Scientist: The target is an anti-sigma-factor antagonist from Methanoregulaceae.

Target sequence: MDLPETTFTLTVAKHDTAAILSVKGRIDATTAGEFEGAINSHIGMGERQIILDLSGLAYISSGGLRVLLATAKKLHSNGDRFVLCGLSVEVQKVMNLAGFTTIFSIYATVSDALAAVSSPK

Starting minibinder: SIRRYTIYHFFIWKGKVRRLIINAEIEGDKVTAIVRELDPNNKVLSTQTVKGKAVYDGDKIKFTLEVNIDGVLVPIELEVLN

Computed backbone of the complex, before any changes:
């Protein structure tokens, strides 16, 4: 009997008008679609600020990065705020090389991201 | 006070990616969770209630749920923001 192997977990916590979506694990070609589906289940649910906490993210594929772009585009088209935080050195390196760092608002910690989205525009 | 979390947990078993939605309530060190498995169309395939014990570790709350998956009790280790 083989055993279930966890791929990733997405945890949703609410803080005032922001939703904090925390990722733990790996996002590869086989799970990028599930990642997108989980994020989309919370887009437009009354939260105008979405914080994606990537501090538990061990790996993200090019497909996972494309999900981040699609999410940002969808939220920004609605006037919603979408920010990232907690990128590991490895993930930040991948995003820098792909040219993604100019597209996203990226903060060191959840606390920094919360402070940023709590400010008036 | 009671802390409530929604957790999407994904795993591979027997070549298939499977999806759990876990609604956890944490009060002190006690965790009570409703665990639902969903198919790709978000149809509920199963529901079970499980309990766990929370450990506070800095800005995280960690717990393990023993979830029945295809007749096997599987320990699922979880962490959420405190």
């Amino acid at each position: 009997m083989d055993l279930p192997e966890t791929t990733f977990t997405l945890t949703v916590a609410k803080h005032d008008t922001a939703a904090i979506l925390s990722v733990k694990g790996r996002i590869d070609a086989t799970t990028a679609g599930e990642f997108e589906g989980a994020i989309n289940s919370h887009i437009g649910m009354g939260e105008r600020q979405i914080i994606l906490d990537l501090s538990g993210l061990a790996y993200i594929s090019s497909g996972g990065l494309r999900v981040l772009l699609a999410t940002a585009k969808k939220l920004h088209s609605n006037g919603d705020r979408f920010v990232l935080c907690g990128l590991s050195v490895e993930v930040q390196k991948v995003m820098n090389l792909a040219g993604f760092t100019t597209i996203f608002s990226i903060y060191a910690t959840v606390s920094d991201a919360l402070a940023a989205v709590s400010s008036p525009k | 006070s009671i802390r409530r979390y929604t957790i999407y947990h994904f795993f591979i078993w027997k070549g298939k990616v499977r999806r759990l939605i876990i609604n956890a309530e944490i009060e002190g060190d006690k965790v009570t969770a409703i665990v639902r498995e969903l198919d790709p169309n978000n149809k509920v395939l199963s529901t079970q209630t499980v309990k766990g014990k929370a450990v506070y570790d800095g800005d995280k709350i960690k717990f393990t749920l023993e979830v029945n998956i295809d007749g096997v009790l599987v320990p699922i280790e979880l962490e959420v923001l405190n």

All structures and effects on binding discussed here are computed, not measured.

In the first round, what does K14V+R19K do to the binder?

Colleague: It ranks worse than the start, which remains the current lead. Binder R19 forms a salt bridge with target E34, whereas neither K19 nor V14 finds a stable partner. The pose shifts too, moving binder Y8's backbone pairing from target L10 to V12. Either edit could be responsible.

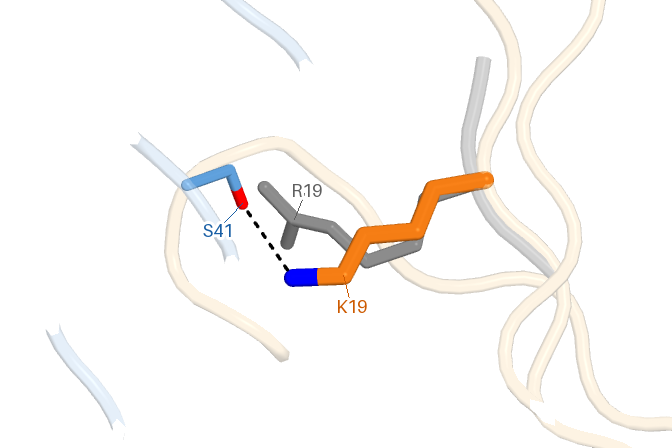
R19K near target S41, with the old binder overlaid on the new pose, the old side chain gray, the new orange and target residues blue. Throughout, dashed lines are the polar contacts of just the one model drawn; the description keeps to bonds found in a majority of the models.

Scientist: What about I7N+I12Y?

Colleague: Predicted affinity falls. Binder N7 hydrogen-bonds to target T11 in place of isoleucine's packing. Y12 keeps the backbone bond to target E5 but no longer rests against T7, and binder R19 loses its salt bridge. The new polar contact may not repay those losses.

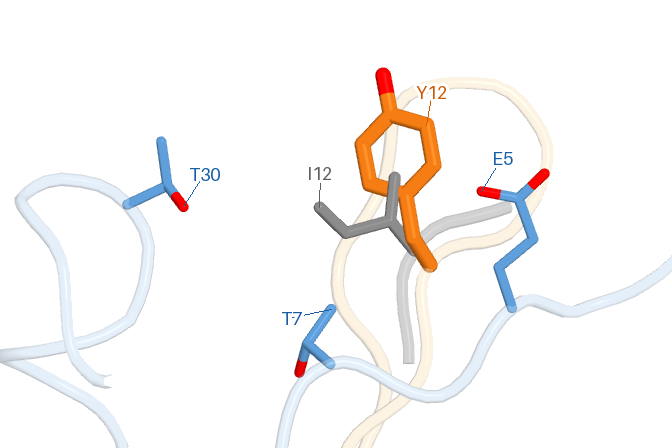
I12Y with target E5, T7 and T30.

Scientist: And I7D+L78Y?

Colleague: The calculation strongly disfavors it. No reliable binding arrangement emerges, so the new contacts are unknown. Binder L78 only grazes target T9, while I7 lies against target T11, where a charge could be costly to shield from water.

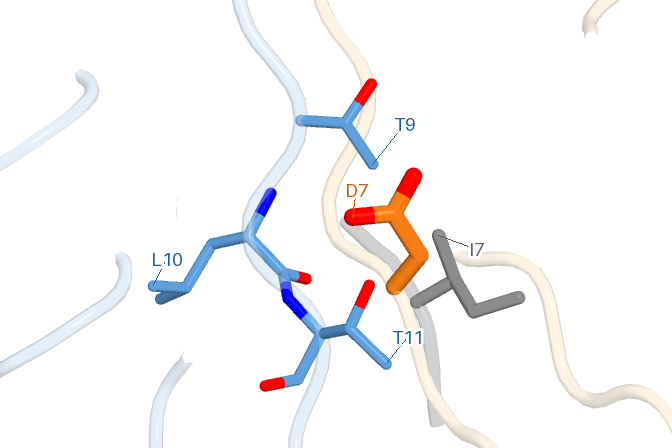
I7D overlaid on the earlier pose, with target T9, L10 and T11.

Scientist: How does K14R+E77P fare?

Colleague: It ranks better and becomes the current lead. Binder R14 brushes target D2 just as lysine does, and position 77 has no lasting contact either way. The contacts do not explain the gain.

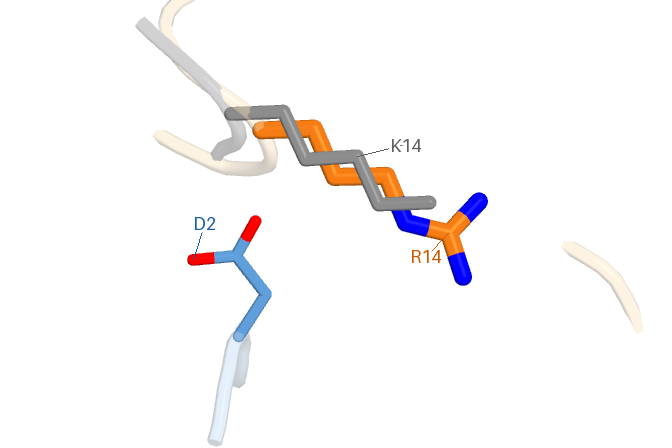
K14R beside target D2.

Scientist: What happens with I12R+V72E?

Colleague: Predicted affinity rises, and both edits are carried forward. Binder R12 preserves the backbone bond to target E5 and the packing against T7, plausibly through its long hydrocarbon stem. Position 72 has no steady partner before or after, and binder H9 loses its hydrogen bond to target T6, so the source of the benefit is unclear.

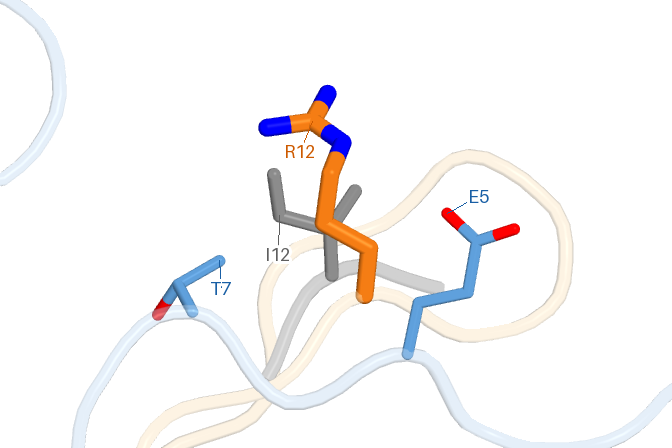
I12R with target E5 and T7.

Scientist: And I7H+Y8F?

Colleague: That is predicted to be strongly deleterious, with no dependable pose. In the current lead, binder Y8 nestles among target L10, A38, S41 and H42, and hydrogen-bonds to H42. Phenylalanine lacks the hydroxyl for that bond, though replacing I7 beside target T11 could matter as well.

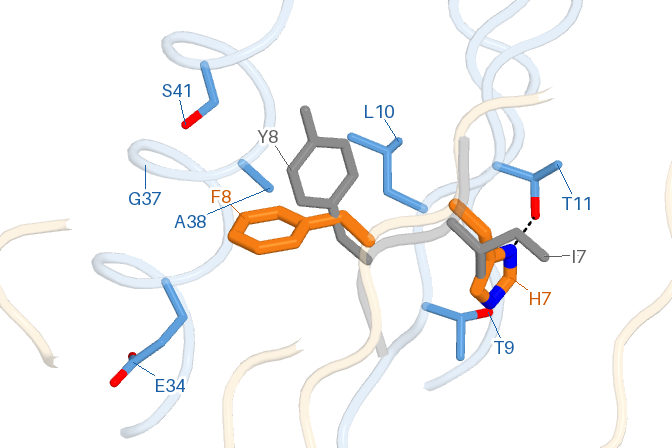
I7H+Y8F with target residues including L10, T11, A38 and S41.

Scientist: What does R19Y+L81N do?

Colleague: It is predicted to be neutral, so the current lead stays. Binder Y19 gives up the salt bridge to target E34 and only skims A38 and S41. N81 trades nonpolar contact with target I20 for a hydrogen bond to S22. Either the old contacts are dispensable or gains offset their loss.

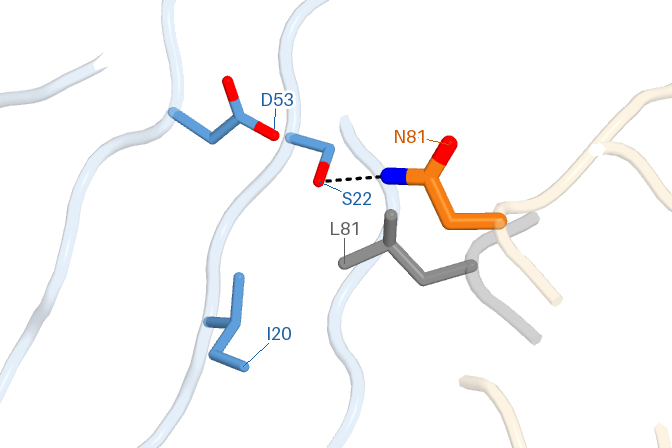
L81N with target I20, S22 and D53.

Scientist: How about R12L+W13Y?

Colleague: The pair ranks worse. Binder L12 retains backbone pairing with target E5 but loses contact with T7. Y13 lies along target D2, L3 and P4, yet lacks tryptophan's hydrogen bond to the D2 backbone. An aromatic ring alone may be insufficient there, although the edits are not separated.

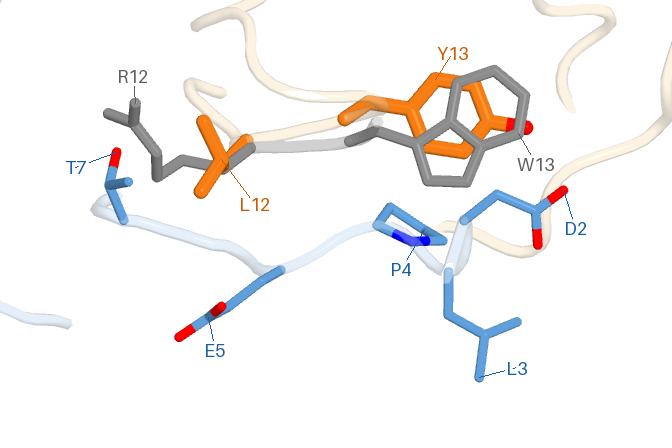
R12L+W13Y with target D2, L3, P4, E5 and T7.

Scientist: What comes of R12I+E79D?

Colleague: It is disfavored by the calculation. Binder I12 touches target T7, F8 and E34 but loses the backbone bond to E5. The shorter D79 keeps the salt bridge to target K24 without glutamate's packing. Isoleucine makes that backbone bond in the starting design, so its loss seems to depend on context.

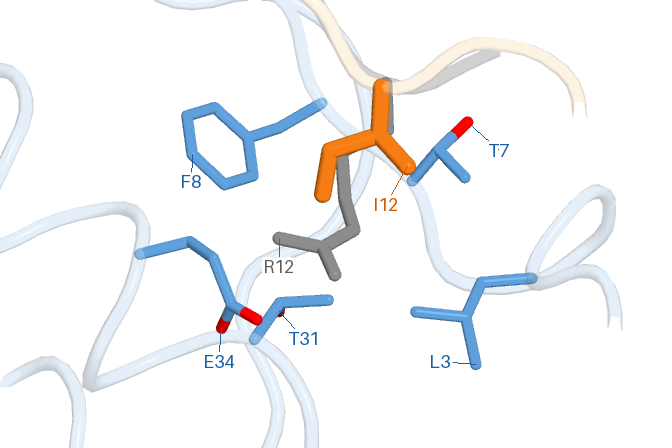
R12I with target L3, T7, F8, T31 and E34, the old binder overlaid on the new pose.

Scientist: And the round with F10K+K30R?

Colleague: That is predicted to be beneficial and becomes the current lead. Binder F10's ring sits against target F8 and E34. K10 instead hydrogen-bonds to the backbone of target T30, keeping its own backbone pairing with T7 and F8. Binder I76 also gains contact with target P4. Since position 30 of the binder has no stable partner, lysine's reach to the target loop is a plausible cause, though unproven.

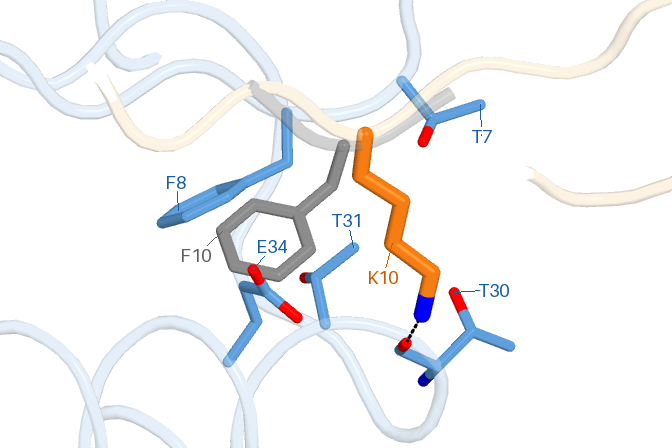
F10K with target T7, F8, T30, T31 and E34.

Scientist: What about R19W+I76V?

Colleague: Predicted affinity is about unchanged, and neither edit is kept. Binder W19 leans on target F8 and E34 in place of the salt bridge, while the smaller V76 loses touch with target P4. The broad ring may compensate for both losses.

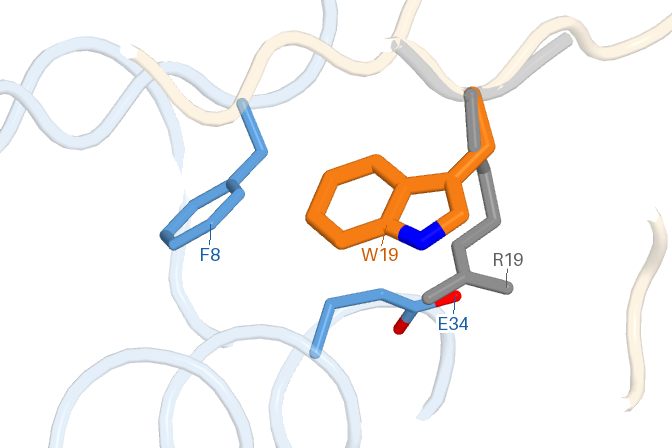
R19W with target F8 and E34.

Scientist: How does T6Y+K10W compare?

Colleague: It ranks worse. Binder Y6 adds packing against target V12 and H42, and W10 covers target F8, T31 and E34. However, the bond to target T30 disappears, and binder Y8 shifts toward target F8 and E34, abandoning its side-chain contacts with L10 and H42. The added bulk may displace more useful interactions.

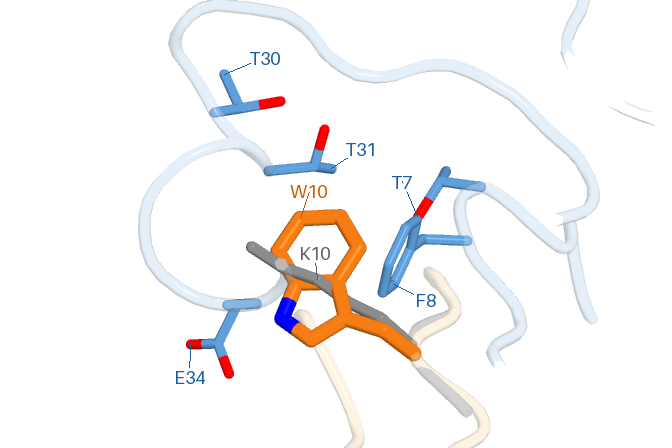
K10W with target T7, F8, T30, T31 and E34.

Scientist: And Y5F+Y8A?

Colleague: Predicted affinity falls sharply. Binder F5 still meets target A13 and adds T11. A8 keeps the backbone bond to target L10, but a methyl group cannot reproduce tyrosine's contacts with L10, A38 and H42. That makes Y8A the likelier cause.

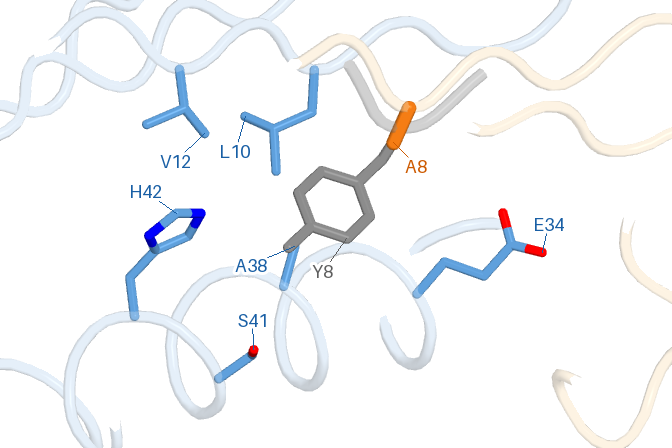
Y8A with target residues including L10, A38 and H42.

Scientist: What does Y5H+P75L give?

Colleague: The calculation disfavors it. Binder H5 maintains contact with target A13, and position 75 only grazes target P4 either way. Binder E79 loses its packing against target K24, but these small changes offer no clear explanation.

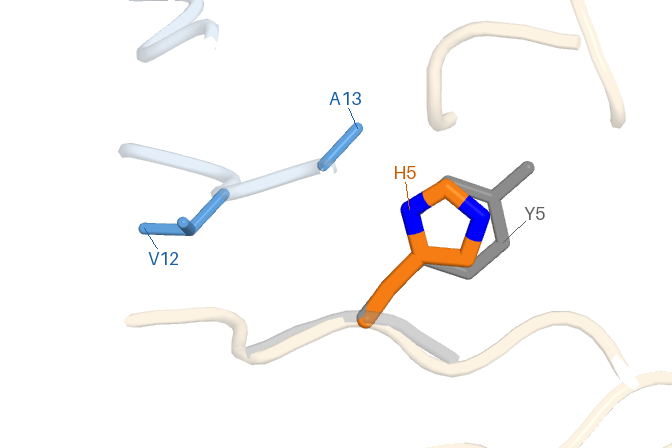
Y5H with target V12 and A13.

Scientist: How about I7F+I76Q?

Colleague: It is predicted to be deleterious. Binder F7 spreads across target T9 and T11, while polar Q76 hardly reaches target P4. Binder V80 and L81 also lose hold of target T11 and I20, respectively, suggesting that their strand sits less snugly.

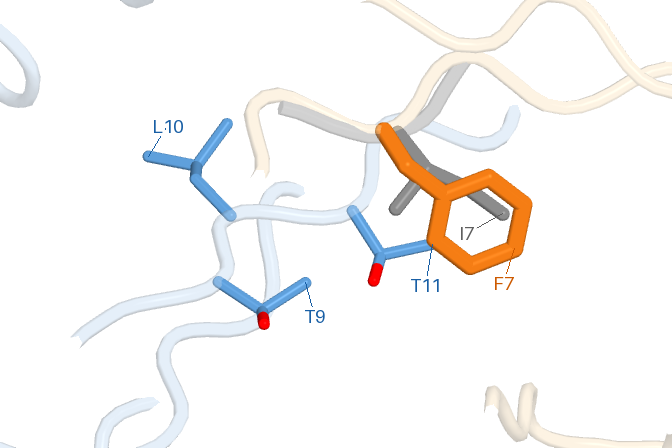
I7F with target T9, L10 and T11.

Scientist: And I7T+E72V?

Colleague: That ranks far worse. Binder T7 replaces packing with a hydrogen bond to target T11, Y8 loses its hold on target H42, and R19 loses its packing against target E34. As with asparagine, a polar side chain at position 7 may be a poor exchange. V72 has no steady contact, but that reversal could contribute.

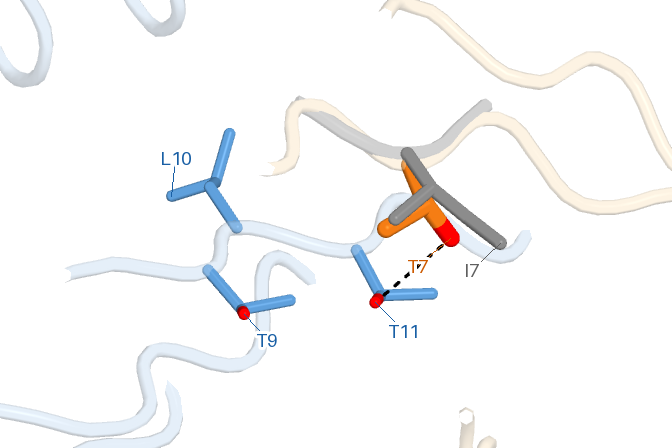
I7T with target T9, L10 and T11.

Scientist: Which design is best overall?

Colleague: The one carrying K14R+E77P, I12R+V72E and F10K+K30R, which ranks far better than the start and has a confidently predicted interface.

Final sequence: SIRRYTIYHKFRWRGKVRRLIINAEIEGDRVTAIVRELDPNNKVLSTQTVKGKAVYDGDKIKFTLEVNIDGELVPIPLEVLN

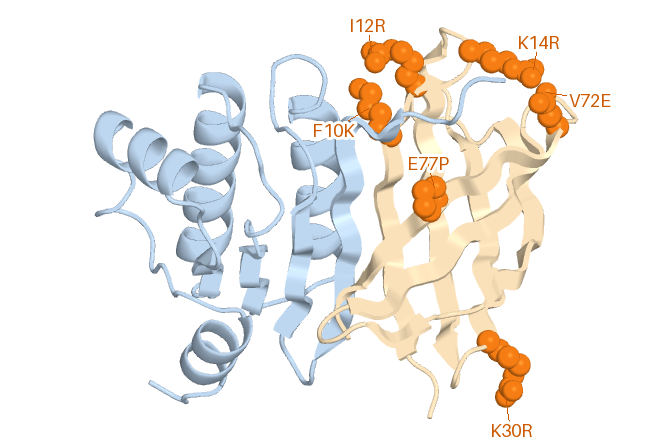
The final complex, with the target pale blue, the binder pale orange and side chains that differ from the start as orange spheres.

Scientist: So what does this target want from a binder?

Colleague: The predictions favor a strand that pairs through its backbone at binder positions 6, 8, 10 and 12 with the target strand running from E5 to V12. Along it, they favor tyrosine at 8 to fit against target L10 and A38 and bond to H42, and a branched hydrophobic residue at 7, here isoleucine, against target T11. They also prefer long, basic side chains at 10 and 12, with K10 reaching target T30, and tryptophan at 13 beside target D2 and P4.

On another binder strand, glutamate at 79 meets target K24, while nonpolar residues cover target P4, T11 and I20. Binder positions 19 and 81 appear more tolerant.

The calculations argue against polar or bulky replacements for binder I7, trimming Y8, and adding rings that disturb its contacts. Because every edit comes paired with another, each of these preferences remains an inference.